Biochemist: An exposed strand edge needs hydrogen-bond partners, while the helices around it mix greasy and charged side chains. A minibinder has to accommodate all of that on this NrdH-redoxin from Thalassomonas.

The target is: MNKSLVNSSLYLTAIALITLWSYNAQADERIHARGTYGNYSSFGVTDDLPVVVYTASWCDACTELMAFLQQQKVAFKAVDIGKDPAAARLLKAKHLRSLPVIIIKNTLLQGFSKSTVTRKLRELKPGKL

The starting binder is: QDLEFYLPKGDDGEANLRIVKVSKNPNAEIEFFVREVTVDGKTYVIVDLTVYDGDDVTRREYVYELTKNGLKLVLMRYEDSNGNVHEIPYDVQ

Co-folded model of the target and the binder:
């Protein structure tokens, strides 16, 4: 093993312990963002309607998200997967298991984080929706 | 191509984290997972990226230490499309 790999192994061990420990050993962990960047026109996003949310009636976080978007005066489309089997199949095919699924232009977020959504909405400013 | 994250920094507002040149392909899909982990009173921000560029899948992991002066990159790990992993330690404190 060369000297570069030995030095990397020290930092890899520290990183592995941090990530493994936080995942398996109840370290204090906060998730700031989880999602993808890409083209989400298949989810219903257009230039005129850049915010689309996938929801279900049983999803408390979805209700909170929609109330937040309304408070922020953001125009959005809500897709209820309980009433739209094609939407439910789309999420399943994309392995999107957490609701809400939030699309803002080219960003897809899983789960509602008020701070993350707020920051992504700033990128739409001045968002005349 | 570039990714930008704004992270809460306790009572001191926001820490801006910008990761440049993630992909040259504007059609590449980029999966991201950003988390904060506190271990023994030290806080780290971990950014995991997976880039899907056609059949090429590459992965990057950035580890930042949260200091009173902001985020300091301490490790970057890169996995190329063949599965080879390259690790680059930065600024050990």
């Amino acid at each position: 093993m060369n000297k570069s790999l030995v030095n990397s192994s020290l930092y890899l061990t520290a990183i592995a312990l941090i990530t493994l420990w936080s995942y398996n050993a109840q370290a204090d962990e906060r998730i700031h963002a989880r999602g993808t960047y890409g083209n989400y026109s298949s989810f219903g996003v257009t230039d005129d309607l850049p915010v689309v949310v996938y929801t279900a009636s049983w999803c408390d976080a979805c209700t909170e998200l929609m109330a937040f978007l309304q408070q922020q005066k953001v125009a959005f489309k809500a897709v209820d997967i309980g009433k739209d089997p094609a939407a439910a199949r789309l999420l399943k095919a994309k392995h999107l298991r957490s609701l809400p699924v939030i699309i803002i232009k080219n960003t897809l977020l899983q789960g509602f984080s008020k701070s993350t959504v707020t920051r992504k909405l700033r990128e739409l400013k001045p968002g005349k929706l | 191509q570039d990714l930008e994250f704004y992270l809460p920094k306790g009572d001191d507002g926001e820490a801006n984290l910008r990761i440049v040149k993630v992909s040259k392909n504007p059609n590449a899909e980029i999966e991201f997972f950003v988390r904060e982990v506190t271990v023994d009173g030290k806080t780290y921000v971990i950014v995991d990226l997976t880039v899907y560029d056609g059949d090429d899948v590459t992965r990057r992991e950035y580890v930042y230490e949260l200091t009173k002066n902001g985020l300091k990159l301490v490790l970057m790990r890169y996995e190329d499309s063949n599965g080879n992993v390259h690790e680059i330690p930065y600024d050990v404190q």

Structural biologist: The structures are predicted, and every verdict on binding is computed from them, not measured. The binder's third strand pairs with the target's edge, from Asp28 to Tyr37. Each candidate carries substitutions in the template, the best binder so far.

Biochemist: What do I30L and V39K do?

Structural biologist: They are predicted to impair binding severely. Binder Ile30 lies against target Tyr37, and binder Val39 against target Trp21. The candidate has no reliable placement, but putting a charge beside that aromatic ring may be costly.

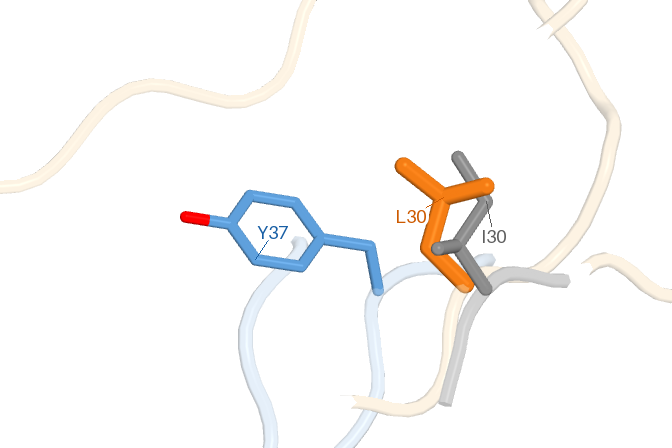
I30L near target Tyr37, overlaid on the template's pose, with the old side chain gray, the new orange and target residues blue. Throughout, dashed lines are the polar contacts of just the one model drawn; some don't hold up in repeat predictions, and the text doesn't count them.

Biochemist: And F32A with E36K?

Structural biologist: The pair is predicted to be strongly deleterious. Binder Phe32 covers target Ala33 through Thr36, plus Thr107 and Leu109, while binder Glu36 hydrogen-bonds to target His32. The new pose is uncertain; losing the ring or reversing the charge could each hurt.

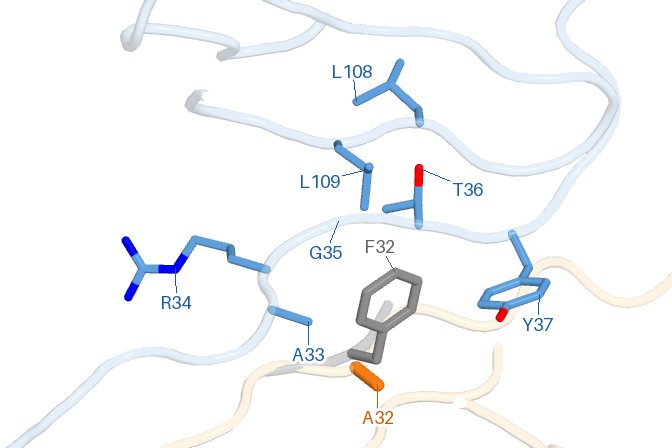
F32A overlaid on the template's pose, with target Ala33 through Tyr37 and Leu109.

Biochemist: How about A28V and I30V?

Structural biologist: Expect a much weaker binder, with no dependable pose. Binder Ala28, in a loop, only grazes target Tyr37, next to binder Ile30. The contacts don't explain so large a loss.

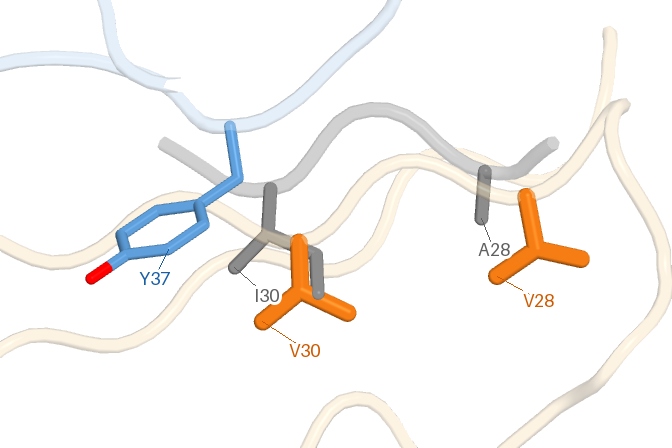
A28V and I30V near target Tyr37, overlaid on the template's pose.

Biochemist: What about E31F and Y44R?

Structural biologist: These are predicted to diminish binding. Binder Glu31 rests on target Thr36, and binder Tyr44 on target Ile18. Arginine seems a poor partner for isoleucine, though the model cannot place this candidate securely.

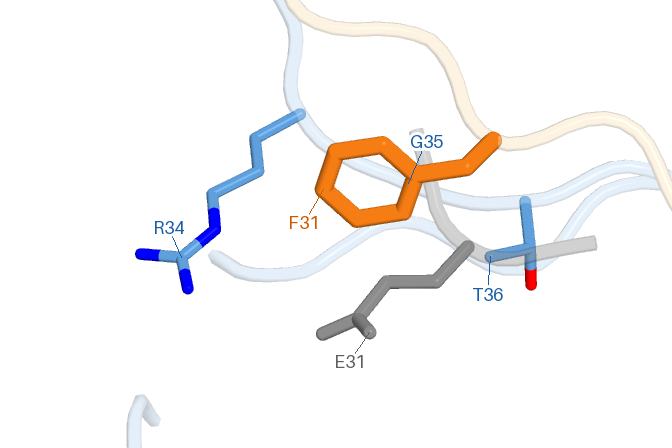
E31F beside target Arg34, Gly35 and Thr36.

Biochemist: Suppose we take R35L and E87Y.

Structural biologist: They are predicted to destabilize the complex, and the docking becomes unclear. Binder Arg35 lies against target Glu29, and binder Glu87 against target Leu12. Leucine may forfeit a useful attraction to that glutamate.

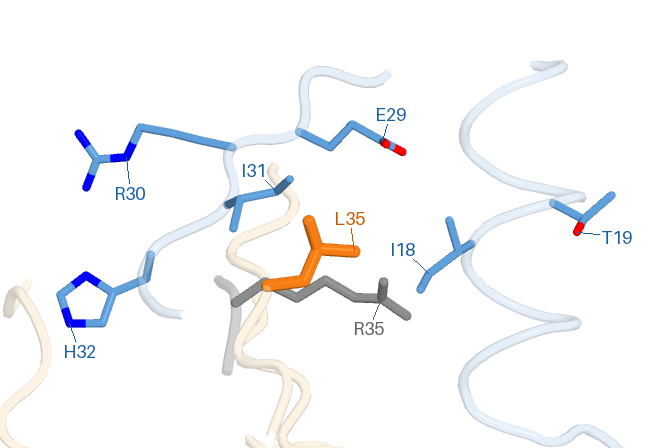
R35L with target Ile18, Thr19 and Glu29 through His32.

Biochemist: What happens with E31L and E36W?

Structural biologist: This is expected to be a weaker binder. The binder glutamates that meet target Thr36 and His32 both become hydrophobic. No trustworthy pose emerges, but tryptophan cannot accept a hydrogen bond as a carboxylate does.

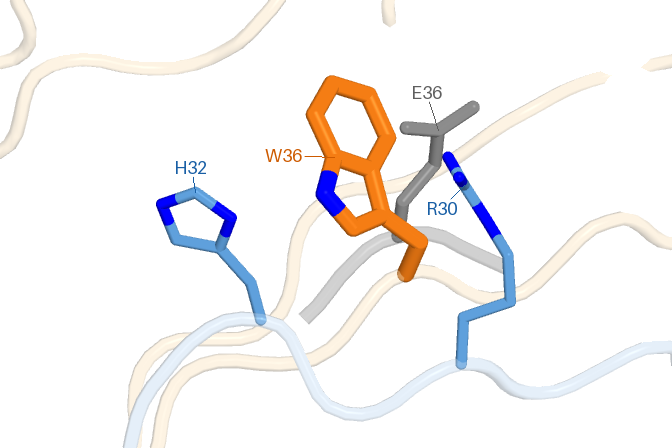
E36W beside target Arg30 and His32.

Biochemist: And L7N with E61H?

Structural biologist: That is predicted to be neutral. Binder residue 7 leaves target His32 and just brushes Arg119, while residue 61 loses its faint touch on target Ile15 and Thr19. Binder Glu36 also lets go of His32, so its hydrogen bond appears dispensable here.

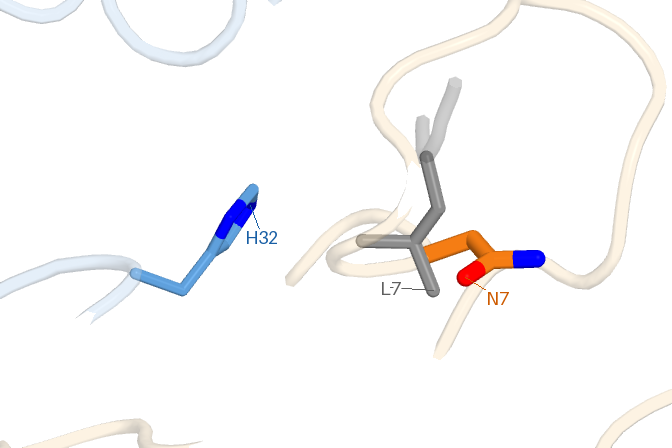
L7N near target His32.

Biochemist: What of L75M and E87D?

Structural biologist: Predicted binding is essentially unchanged. Binder Met75 offers target Tyr11 and Ile15 a greasy surface much as leucine does. The shorter Asp87 no longer reaches target Leu12, at little apparent cost.

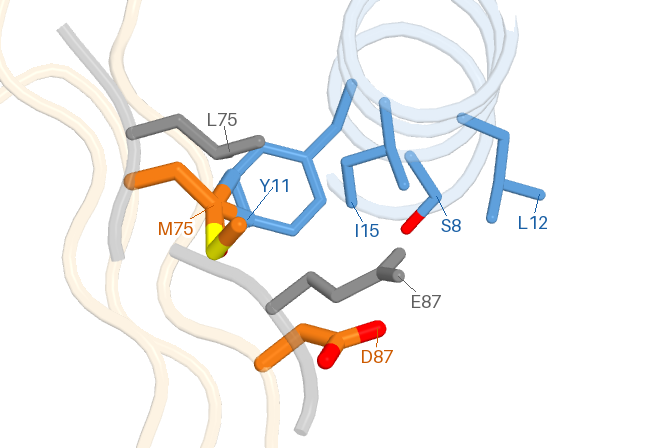
L75M and E87D with target Ser8, Tyr11, Leu12 and Ile15.

Biochemist: How do I30Q and E31Q fare?

Structural biologist: They are predicted to diminish binding sharply, leaving the pose unresolved. These binder residues meet target Tyr37 and Thr36. Glutamine can make the same backbone bonds, but at 30 it lacks the branching and greasiness that may steady the strand.

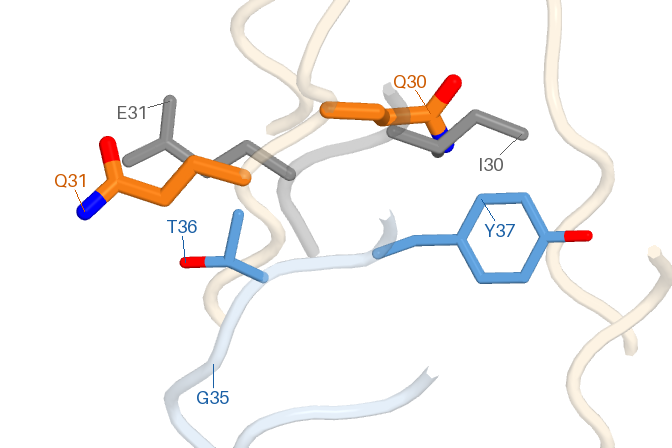
I30Q and E31Q beside target Gly35, Thr36 and Tyr37.

Biochemist: And L3S with L7G?

Structural biologist: The combination is predicted to be deleterious. It removes the binder leucines touching target Tyr37 and His32, and no firm pose results. Since Asn7 is tolerated, I suspect the loss of Leu3 or glycine loosening the first strand.

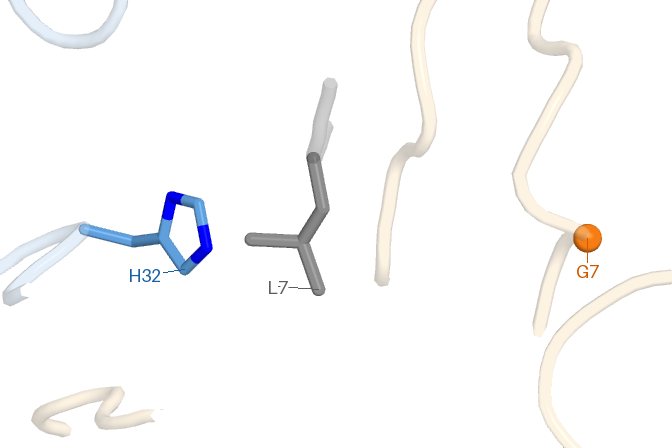
L7G near target His32, overlaid on the template's pose.

Biochemist: What about E14L and T38K?

Structural biologist: They are predicted to impair binding. Binder Glu14 forms salt bridges with target Arg119 and Arg122, which leucine cannot do. Binder Thr38 bonds to target Asp28 through the backbone, so lysine's effect is harder to judge, especially with the placement in doubt.

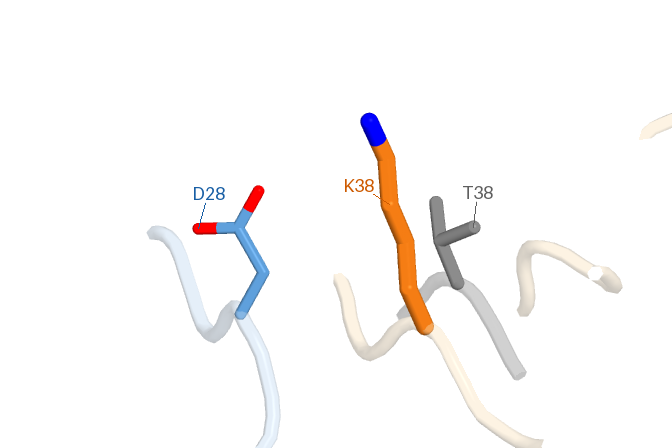
T38K beside target Asp28.

Biochemist: What comes of I30V and P89E?

Structural biologist: They are predicted to boost binding greatly, and this becomes the template. Binder Val30 keeps the backbone bond to target Tyr37 but gives up the packing. Where proline makes no lasting contact, binder Glu89 leans on target Tyr11 and hydrogen-bonds to it.

The pose also shifts. Binder Leu3, Tyr6 and Leu7 disengage, while Glu14 reaches target Arg30 and His32, and the Ala15 backbone bonds to His32. I30V is also in the much weaker A28V candidate, so valine is no guarantee, and neither substitution is isolated.

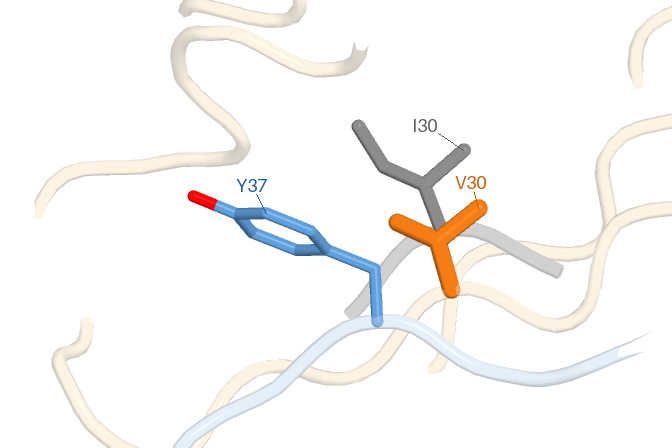
I30V beside target Tyr37.

Biochemist: On that template, what do E14N and V39K do?

Structural biologist: The complex is predicted to be greatly destabilized, with no clear pose. Binder Glu14 now bridges target Arg30 and Arg119 and hydrogen-bonds to Ser115; asparagine is shorter and uncharged. Binder Val39 only skims target Ile18 and Ala27, but lysine there again accompanies a large loss.

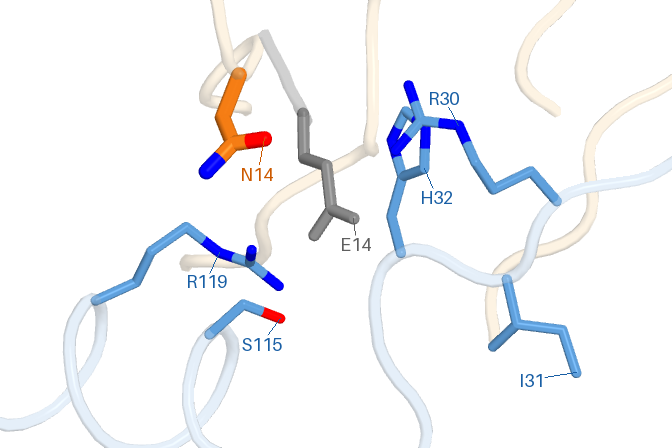
E14N overlaid on the template's pose, with target Arg30, His32, Ser115 and Arg119.

Biochemist: And V30I with T38V?

Structural biologist: That is expected to be a far weaker binder. Binder Ile30 regains its packing on target Tyr37, while Val38 touches target Asp28 without the backbone bond. The pose shifts, restoring the binder's Leu3, Tyr6 and Leu7 contacts but pulling Glu14 and Ala15 off target Arg30 and His32. That looks like a poor trade, whichever substitution drives it.

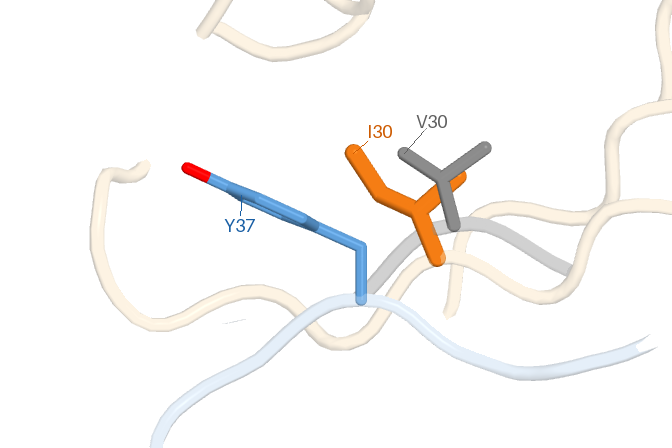
V30I beside target Tyr37.

Biochemist: How about E14L and R77V?

Structural biologist: They are predicted to be highly deleterious, and the binder has no settled position. Binder Arg77 has no persistent target contact, so the likelier cause is losing Glu14's charge between the target arginines.

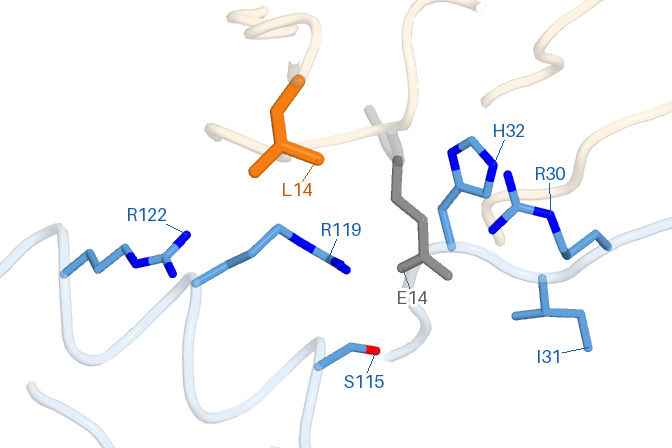
E14L overlaid on the template's pose, with target Arg30, His32, Ser115, Arg119 and Arg122.

Biochemist: What do F33M and E89A give?

Structural biologist: A steep drop in predicted binding. Binder Met33 still meets target Ile31 and Arg34, but Ala89 exchanges the hydrogen bond with target Tyr11 for packing on Leu12. The pose moves, and binder Glu14 loses its salt bridges to target Arg30 and Arg119. Glu89 may help hold the binder in position, though F33M could contribute.

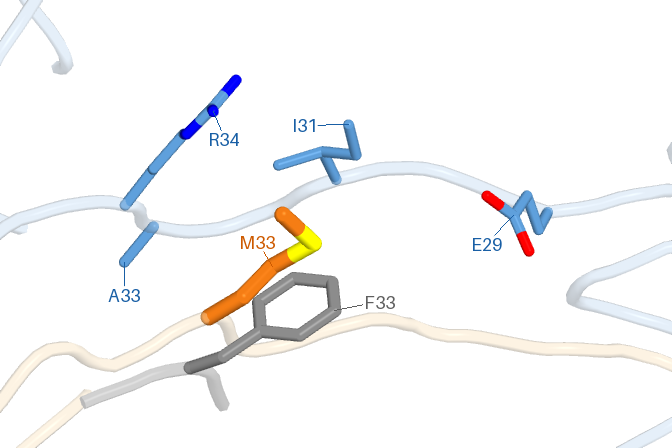
F33M among target Glu29, Ile31, Ala33 and Arg34.

Biochemist: And P8T with G10E?

Structural biologist: These are predicted to improve binding, and both enter the template. Binder residue 8 has no stable target contact before or after. Glu10, unlike glycine, lies along target Arg119 and forms a salt bridge with Arg122. That suits this basic patch, although threonine might help by regularizing the first strand.

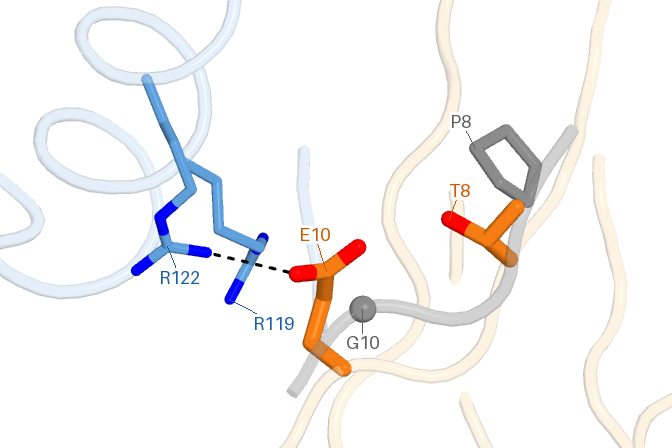
G10E and P8T with target Arg119 and Arg122.

Biochemist: What about L17G and I19S?

Structural biologist: They are predicted to impair binding heavily. On the binder's second strand, Leu17 makes a backbone hydrogen bond to target Lys120, and Ile19 sits against target Tyr37. The new arrangement is uncertain, but stripping both hydrophobic side chains could loosen the sheet as well as the interface.

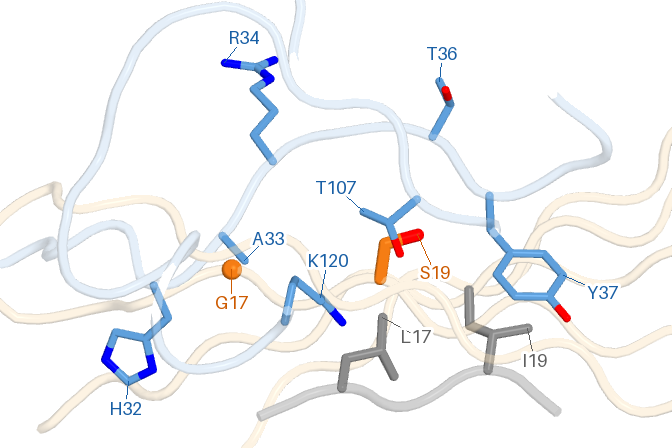
L17G and I19S overlaid on the template's pose, with target residues including Tyr37 and Lys120.

Biochemist: And E10Q with V34I?

Structural biologist: The pair is predicted to be neutral, so the template stands. Binder Ile34 preserves valine's backbone bonds to target His32 and Ala33. Gln10 still lies on target Arg119 but loses the Arg122 salt bridge, and binder Glu14 stops packing against Arg119. The charge at 10 may therefore matter less than having a side chain there, unless isoleucine compensates.

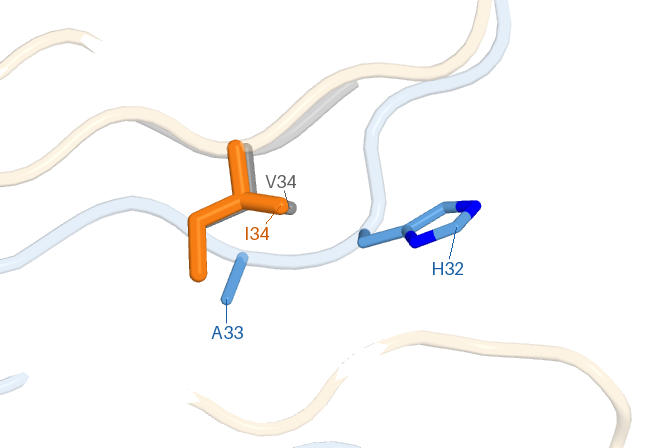
V34I beside target His32 and Ala33.

Biochemist: Which design is best overall?

Structural biologist: The one carrying P8T, G10E, I30V and P89E. It is expected to be a much stronger binder than the start, and its interface is modelled with confidence.

Its sequence is: QDLEFYLTKEDDGEANLRIVKVSKNPNAEVEFFVREVTVDGKTYVIVDLTVYDGDDVTRREYVYELTKNGLKLVLMRYEDSNGNVHEIEYDVQ

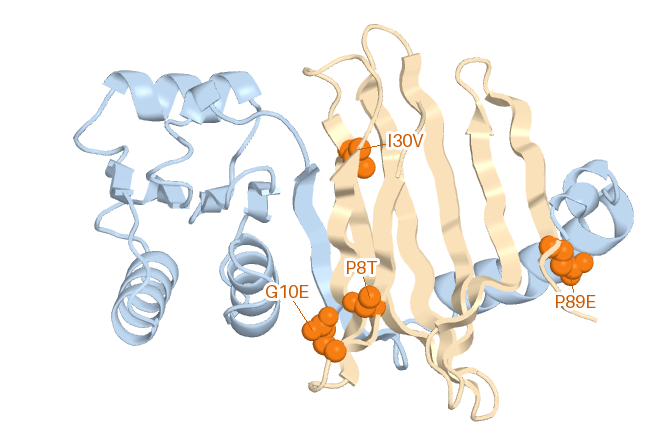
The final complex, with the target pale blue, the binder pale orange and side chains that differ from the start as orange spheres.

Biochemist: So what does this target want from a binder?

Structural biologist: The predictions favor a strand paired along the target's edge through binder residues 30, 32, 34 and 36, with a broad aromatic at 32 and branched hydrophobics at 30 and 34. They favor an acid at 14 between target Arg30 and Arg119, a long polar side chain at 10, and glutamate at 89 facing target Tyr11. Hydrophobics at binder 17, 19 and 39 also seem worth keeping, while 61, 75 and 87 tolerate some change.

They argue against neutralizing Glu14, putting lysine at 39, shrinking Phe32, or adding packing on target Tyr37 at the expense of the Glu14 network. Because the substitutions come in pairs, each of these preferences remains an inference.